# Reading a nanobody's interface with a DUF5615 protein

The target is a DUF5615 domain-containing protein from Cyanobacteriota: MSAIRLYIDEDSMDKDLIRALRARNVDVITVLETETEGQLDEEQLNLATSQNRVLYSHNIADFCQLHTEFIAEGKTHAGIALLSQDYSIGEQLRAILGLIATKTAEEMQNQLEFLSKYLRNG

The starting binder is a 115-residue nanobody: QVQLVESGGALVQPGGSLRLSCAASGFNFRYAYLRWYRQAPGKEREWVAGMIASINYTSYEDSVKGRFTISRDDARNTVYLQMNSLKPEDTAVYYCNVVERREYWGQGTQVTVSS

Predicted complex (target, then binder):
């Protein structure tokens, strides 16, 4: 079973979060490192999927919509992890680590996860 | 602007039933994450139930599973919590919560289960 690797979308990047994740040996890449700024949400999801990375985003409504469209059209993705931007960096880190400790990359295939559950918030 | 208005809280006897409503506006109801929370006196607010309408996903806290049902009416932009077999420990203020990019909270509605 493979550990989750992350892709953080353009609107959810934070240097302190990325540093904290990498200090914990989480394999994470950002939109800036791919030079793909300004891409549509679908393009970001497809890029993350091509690299077998779970996409992390604060843009819950847009990625829920995109997930629904993918499933209806028979498309696949490597997983979507969602968390409101109203959580602190420490809370975001704890939620992401909770997902990684609980799920494998294979279990995330075509799945949409709300990470607030790892903060005792469902 | 997202607006959430809960209603339906009441005093009921143990074993009774109650349906809470949350009228919501200002977001795409189908794609948002819709949740109910509750807070009993002296306790932290706790998650009760949630749904992601677009993927037909529902989830419940263990102590309410089988007794509570979250549902929605897309035409009325309303989310519901049907509560059956109510117990005194269900006494709390119940909050509607919607997550798009940010979390939005209603003002809460009081449910009291007491003989």
């Amino acid at each position: 079973m493979s550990a989750i690797r992350l892709y953080i979308d353009e609107d959810s990047m934070d240097k302190d979060l990325i540093r904290a994740l990498r200090a914990r040996n989480v394999d994470v890449i950002t939109v800036l490192e791919t030079e793909t700024e300004g891409q549509l949400d679908e393009e970001q999801l497809n890029l993350a999927t091509s690299q077998n990375r779970v996409l992390y985003s604060h843009n819950i409504a847009d990625f829920c919509q995109l997930h629904t469209e993918f499933i209806a059209e028979g498309k696949t993705h490597a997983g979507i992890a969602l968390l409101s931007q109203d959580y602190s960096i420490g809370e975001q880190l704890r939620a992401i680590l909770g997902l990684i400790a609980t799920k494998t990359a294979e279990e995330m295939q075509n799945q949409l996860e709300f990470l607030s559950k790892y903060l005792r918030n469902g | 602007q997202v607006q959430l208005v809960e209603s339906g809280g009441a005093l009921v006897q143990p074993g009774g039933s109650l349906r809470l409503s949350c009228a919501a506006s200002g977001f795409n109801f189908r794609y948002a994450y819709l949740r109910w929370y509750r807070q009993a006196p002296g306790k932290e607010r706790e998650w009760v139930a949630g749904m992601i309408a677009s993927i037909n996903y529902t989830s419940y806290e263990d102590s309410v599973k089988g007794r509570f049902t979250i549902s929605r009416d897309d035409a009325r932009n309303t989310v519901y919590l049907q509560m059956n077999s109510l117990k005194p420990e269900d006494t709390a203020v119940y909050y509607c919560n919607v997550v798009e990019r940010r979390e939005y909270w209603g003002q809460g509605t009081q449910v009291t289960v007491s003989s």

The site includes a target helix bearing I60, A61, C64, Q65 and T68, a strand bearing L112 and F114, a polar loop from S84 to Y87, and the C-terminal tail. Initially, the binder's CDR1 and CDR2 loops meet the helix and strand, CDR3 reaches I60 and the polar loop, and CDR1 and the framework touch the tail. Numbering runs sequentially along each chain, with no antibody scheme.

All structures, and all judgments of whether binding rises, falls or holds, are computed rather than measured. Each mutant is made from the best design so far, called the parent, and compared with it.

## Along the target helix

Predicted binding for the A32Y and E100N mutant is stronger than for the parent. Binder A32 has no steady contact, whereas Y32 rests against target A61. Binder E100 makes a backbone hydrogen bond with target I60, while N100 bonds to the backbones of both I60 and A61 and also packs against A61. Elsewhere, binder I55 gains target T68, and binder E103 stops packing against target S84. A larger ring and a neutral amide plausibly suit this end of the helix, but neither can be credited alone. Both swaps carry forward.

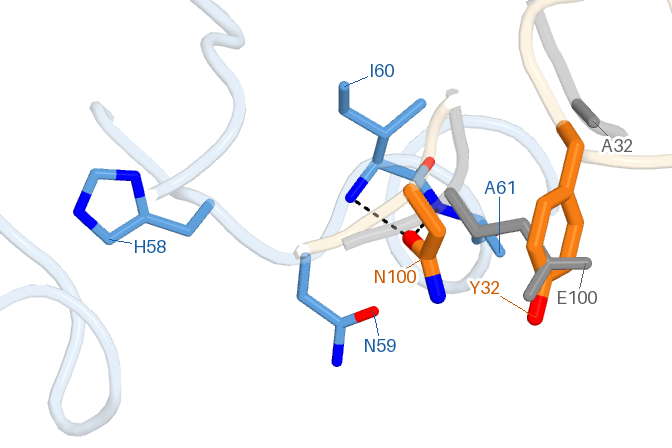
E100N and A32Y, with old side chains in gray, new ones in orange, and target H58, N59, I60 and A61 in blue. Here and below, any dashes link polar atoms that lie close in one sampled model; the text follows the consensus of the predictions, so the two can differ.

S54D seems to hurt predicted binding badly. Binder S54 only grazes target T68, and the mutant cannot be placed reliably on the target. Aspartate may bring too much bulk or an unpaired charge close to the helix. The parent stays.

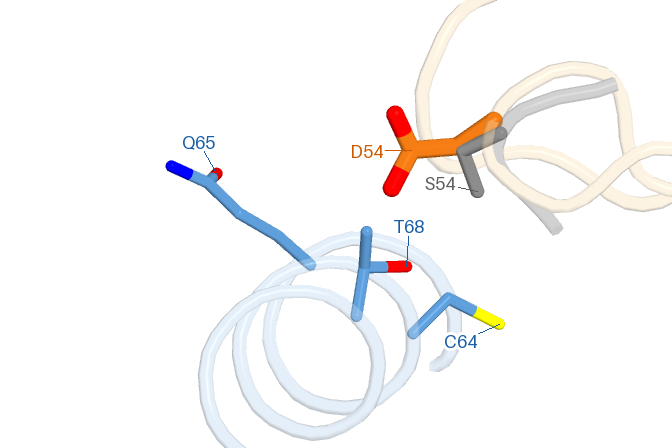
S54D overlaid on the parent's pose, near target C64, Q65 and T68.

## The tail and the strand

If the binder acquires R35N, the complex is expected to be more stable. Binder R35 by now only brushes target S116, N121 and G122, and N35 has no steady partner. The gains lie elsewhere: binder W47, I55 and Y57 now pack against target R120, L112 and F114, respectively. Binder Y33 loses its hydrogen bond to the target's G122 backbone, and I55 leaves target T68. Removing a long, positive side chain near R120 may let the surfaces settle together differently. N35 is kept.

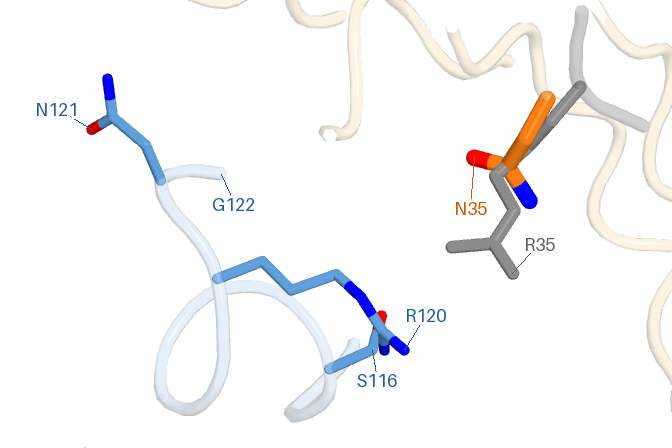
R35N beside target S116, R120, N121 and G122.

Computed binding for the I55A mutant is far weaker than for the parent. Binder I55 lies against target L112, a pairing of two hydrophobic side chains. Alanine is probably too short to fill that space, though no dependable pose emerges to show it. The swap is dropped.

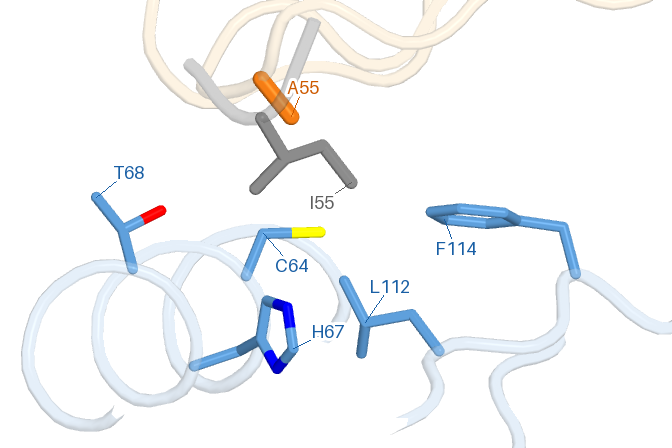
I55A overlaid on the parent's pose, near target C64, H67, T68, L112 and F114.

Together, Y31E and I55Y seem to hurt modelled binding severely. In the parent, binder Y31 covers target A61, C64 and Q65, while binder I55 meets target L112. The mutant's placement is uncertain. Trading a ring for a charge could spoil the first patch, and adding a bulky ring could crowd the second. Neither swap is kept.

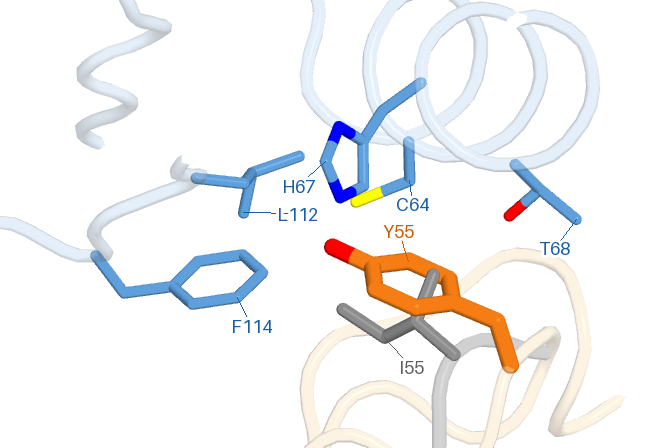
I55Y with target C64, H67, T68, L112 and F114.

## The aromatic rings of CDR1

With Y33F, the complex is predicted to be less stable. Binder F33 packs against target F114 just as Y33 does, but binder I52 loses contact with target C64. Only a hydroxyl has gone, so that group may help position the neighboring loops. Y33 stays.

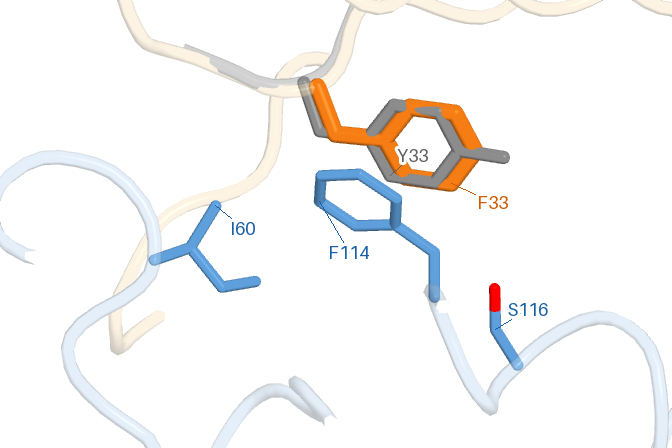
Y33F near target I60, F114 and S116.

Predicted binding for the Y31F mutant is about level with the parent's. Either ring at binder position 31 lies across target A61, C64 and Q65. The same chemical change thus has different effects two residues apart: here the ring appears to do the work without the hydroxyl. With no clear gain, the parent keeps Y31.

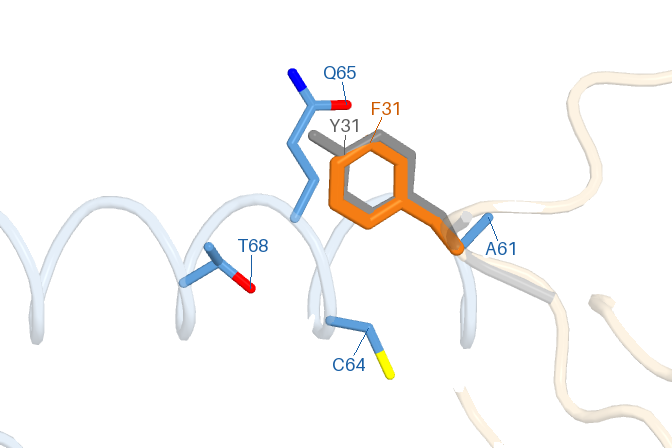
Y31F near target A61, C64, Q65 and T68.

Y33V seems to hurt computed binding. Binder V33 still reaches target F114, but binder I52 loses target C64 and binder Y57 loses F114. A short, branched side chain apparently preserves the local contact without supporting the packing around it. The parent is unchanged.

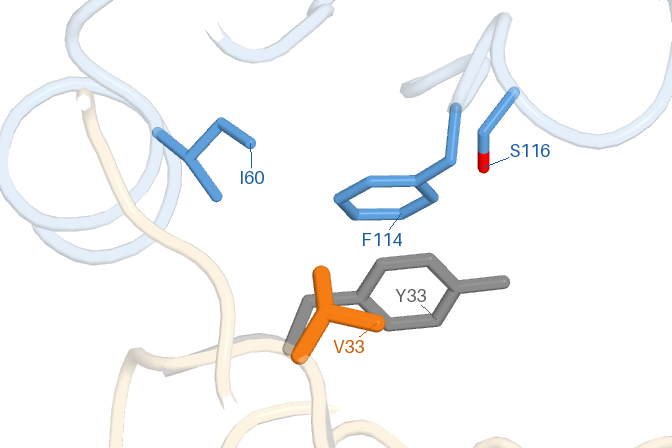
Y33V near target I60, F114 and S116.

## Where CDR1 and CDR2 meet helix and strand

Once the binder carries S54G, the complex is expected to be more stable. Serine and glycine both only skim target T68, and binder I55 loses its packing against target L112, so the contacts do not explain the gain. Glycine may allow a more comfortable backbone turn, and a preference for minimal bulk would also fit S54D. G54 joins the parent.

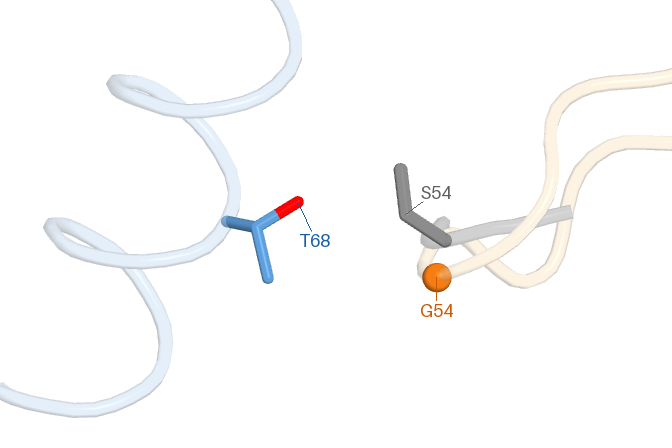
S54G beside target T68.

Modelled binding for the Y31L and Y57W mutant is much weaker than for the parent. Beforehand, binder Y31 spans target A61, C64 and Q65, and binder Y57 leans on target F114. Afterward, no convincing pose is found. Leucine lacks a flat face and tryptophan needs more room, so either could disturb the fit despite being hydrophobic. Both are discarded.

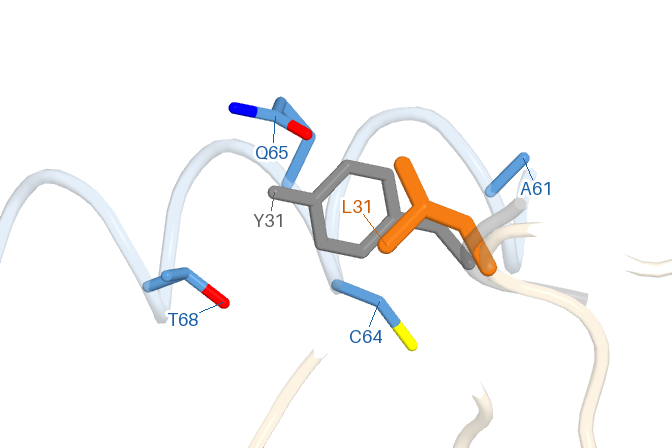
Y31L with target A61, C64, Q65 and T68.

I55A, now tried alongside G54, seems to hurt predicted binding. In this parent, binder I55 packs against target C64, whereas A55 merely brushes target T68. The penalty is milder than before, but both results suggest that this position needs hydrophobic reach, even when its partner changes. I55 remains.

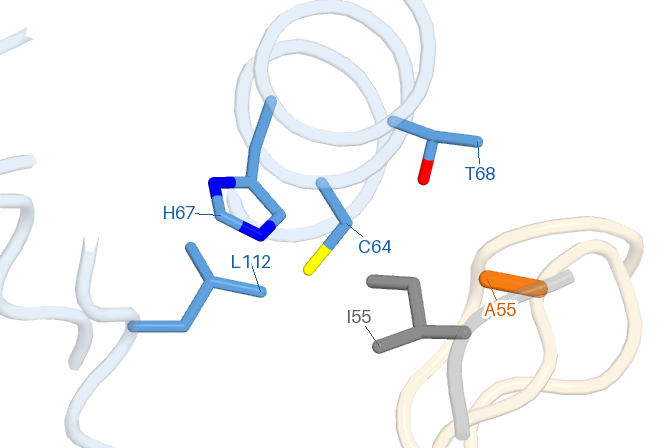
I55A with target C64, H67, T68 and L112.

Given R30G and G54R together, the complex is predicted to be far less stable. Binder R30 and G54 make only glancing contact with target A61 and T68, respectively, and neither replacement finds a steady partner. Such small contact losses hardly explain the result, though either swap might reshape its loop. Neither carries forward.

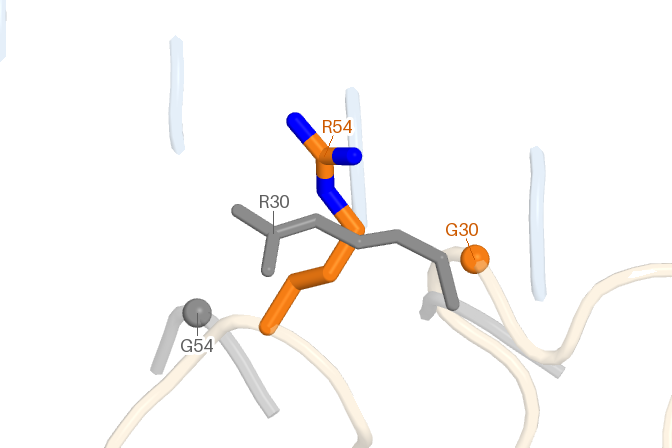
G54R and R30G, with no target residue close enough to draw.

Computed binding for the Y33H mutant falls far below the parent's. At this stage, binder Y33 both packs against target F114 and hydrogen-bonds to target R120. The mutant has no trustworthy pose, but histidine's smaller, more polar ring may be unable to serve both partners. Y33 is retained.

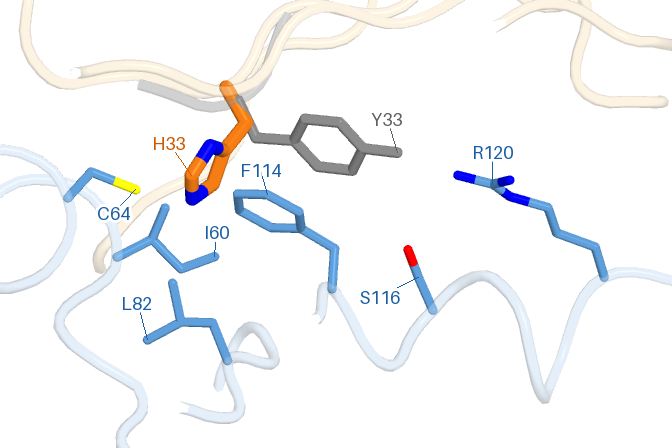
Y33H overlaid on the parent's pose, with target residues including I60, F114, S116 and R120.

I52V seems to help predicted binding. Binder V52 touches target C64 and F114, exactly the partners of I52, so the contacts alone give no reason. Valine keeps the branched hydrophobic shape with one carbon fewer and may fit more easily between helix and strand. V52 enters the parent.

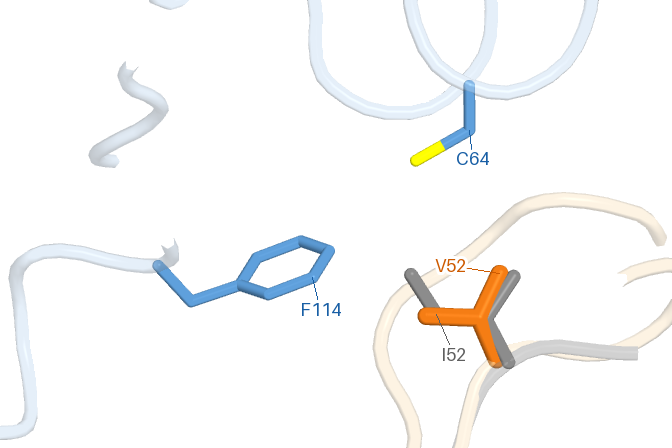
I52V beside target C64 and F114.

## CDR1 from target A61 to R120

If the binder takes on Y32Q, the complex is expected to be less stable. Binder Y32 packs against target A61, which Q32 scarcely reaches. Binder R101 gains a backbone hydrogen bond to target S84, and binder E103 gains packing there, but these apparently do not make up for the ring. Y32 stays.

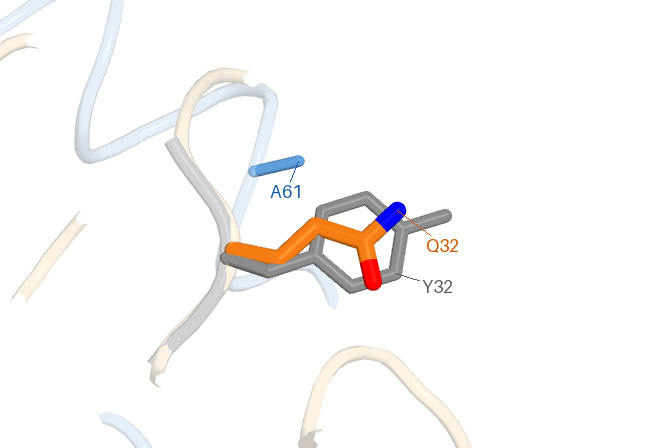
Y32Q beside target A61.

Predicted binding for the Y32F and Y33I mutant is weaker than for the parent. Binder F32 keeps target A61. Binder I33 packs against target I60 and F114 but lacks tyrosine's hydrogen bond to target R120. Binder V52 and V99 lose target C64 and I60, respectively, while binder R101 gains a backbone bond to target S84. The lost C64 contact echoes Y33F and Y33V, although the two swaps here cannot be separated. Both are dropped.

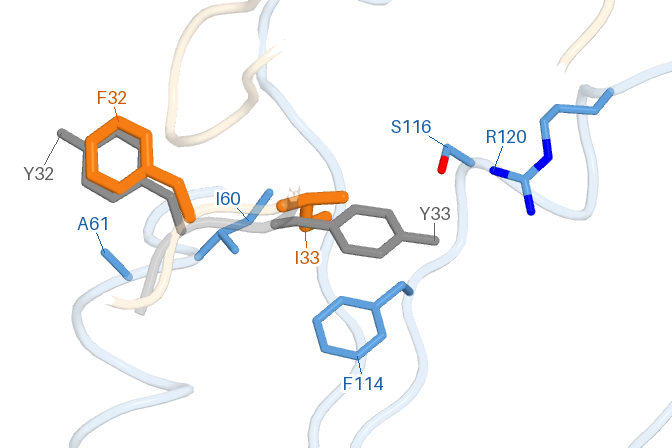
Y33I and Y32F with target I60, A61, F114, S116 and R120.

Combining Y31S and Y33F seems to hurt modelled binding greatly, and leaves the pose unresolved. Serine removes the binder ring that covers target A61, C64 and Q65, while phenylalanine cannot supply the hydroxyl bond to target R120. Y33F alone costs less in an earlier parent, which hints that losing the ring at position 31 adds to the damage. The parent stands.

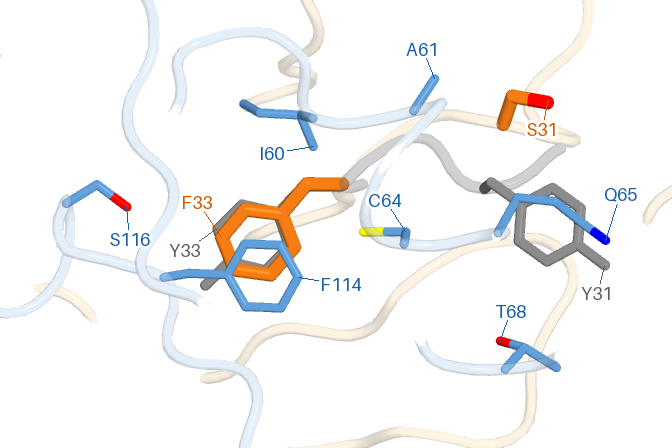
Y31S and Y33F with target residues including A61, C64, Q65 and F114.

With Y33F and N35D, the complex is predicted to be much less stable. In the parent, binder Y33 engages target F114 and R120, and binder N35 lightly touches R120. An aspartate near arginine might look attractive, but no reliable pose supports a salt bridge. The missing hydroxyl, a partly buried charge, or both could be responsible. Neither swap is kept.

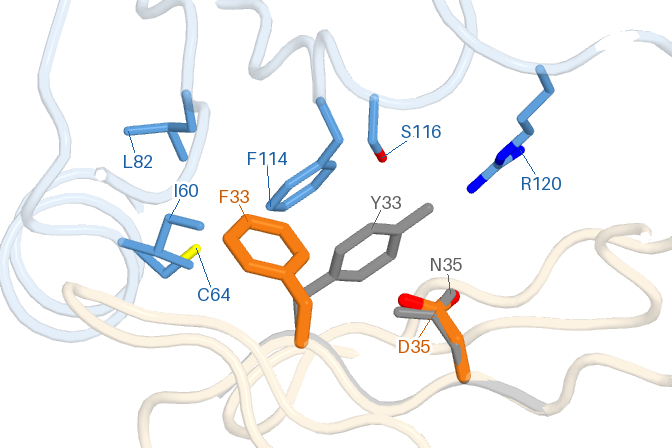
Y33F and N35D overlaid on the parent's pose, with target residues including F114, S116 and R120.

## The whole interface

The best design carries A32Y, R35N, I52V, S54G and E100N. It is predicted to bind far better than the starting nanobody, with a confidently modelled interface.

Its sequence is: QVQLVESGGALVQPGGSLRLSCAASGFNFRYYYLNWYRQAPGKEREWVAGMVAGINYTSYEDSVKGRFTISRDDARNTVYLQMNSLKPEDTAVYYCNVVNRREYWGQGTQVTVSS

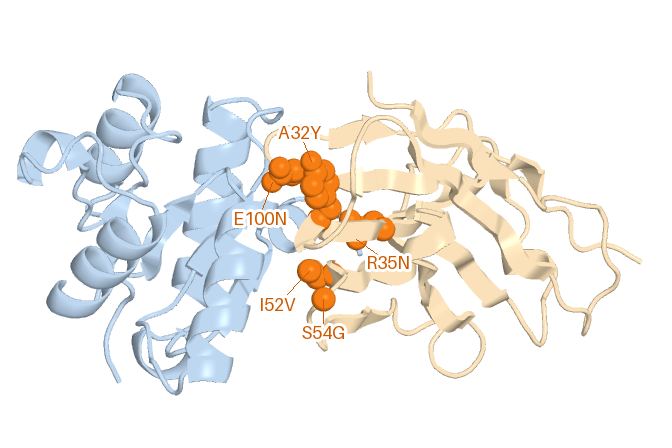
The final complex, with the target in pale blue, the binder in pale orange, and side chains that differ from the start as orange spheres.

The predictions favor aromatic rings at binder positions 31 and 32, over the target helix around A61, and tyrosine specifically at 33, where it meets target F114 and R120. In CDR2, they favor compact V52 against target C64 and F114, glycine at 54, and isoleucine over alanine at 55. Binder Y57 adds packing on F114. Near target R120, neutral N35 is preferred to arginine, while binder framework residues W47 and E44 contact the tail.

In CDR3, the favored design uses the N100 amide to bond to the target backbone at I60 and A61. Binder V99 packs against I60, R101 hydrogen-bonds to target D11 and Q85, R102 forms a salt bridge with target D86, and E103 bonds to target D86 and Y87. No swap tests those four binder positions.

The predictions argue against replacing binder Y33, giving up the ring at 32, or trimming 55 to alanine. They also disfavor charge or bulk at 54 and nonaromatic residues at 31, though the evidence at 31 comes only from paired swaps.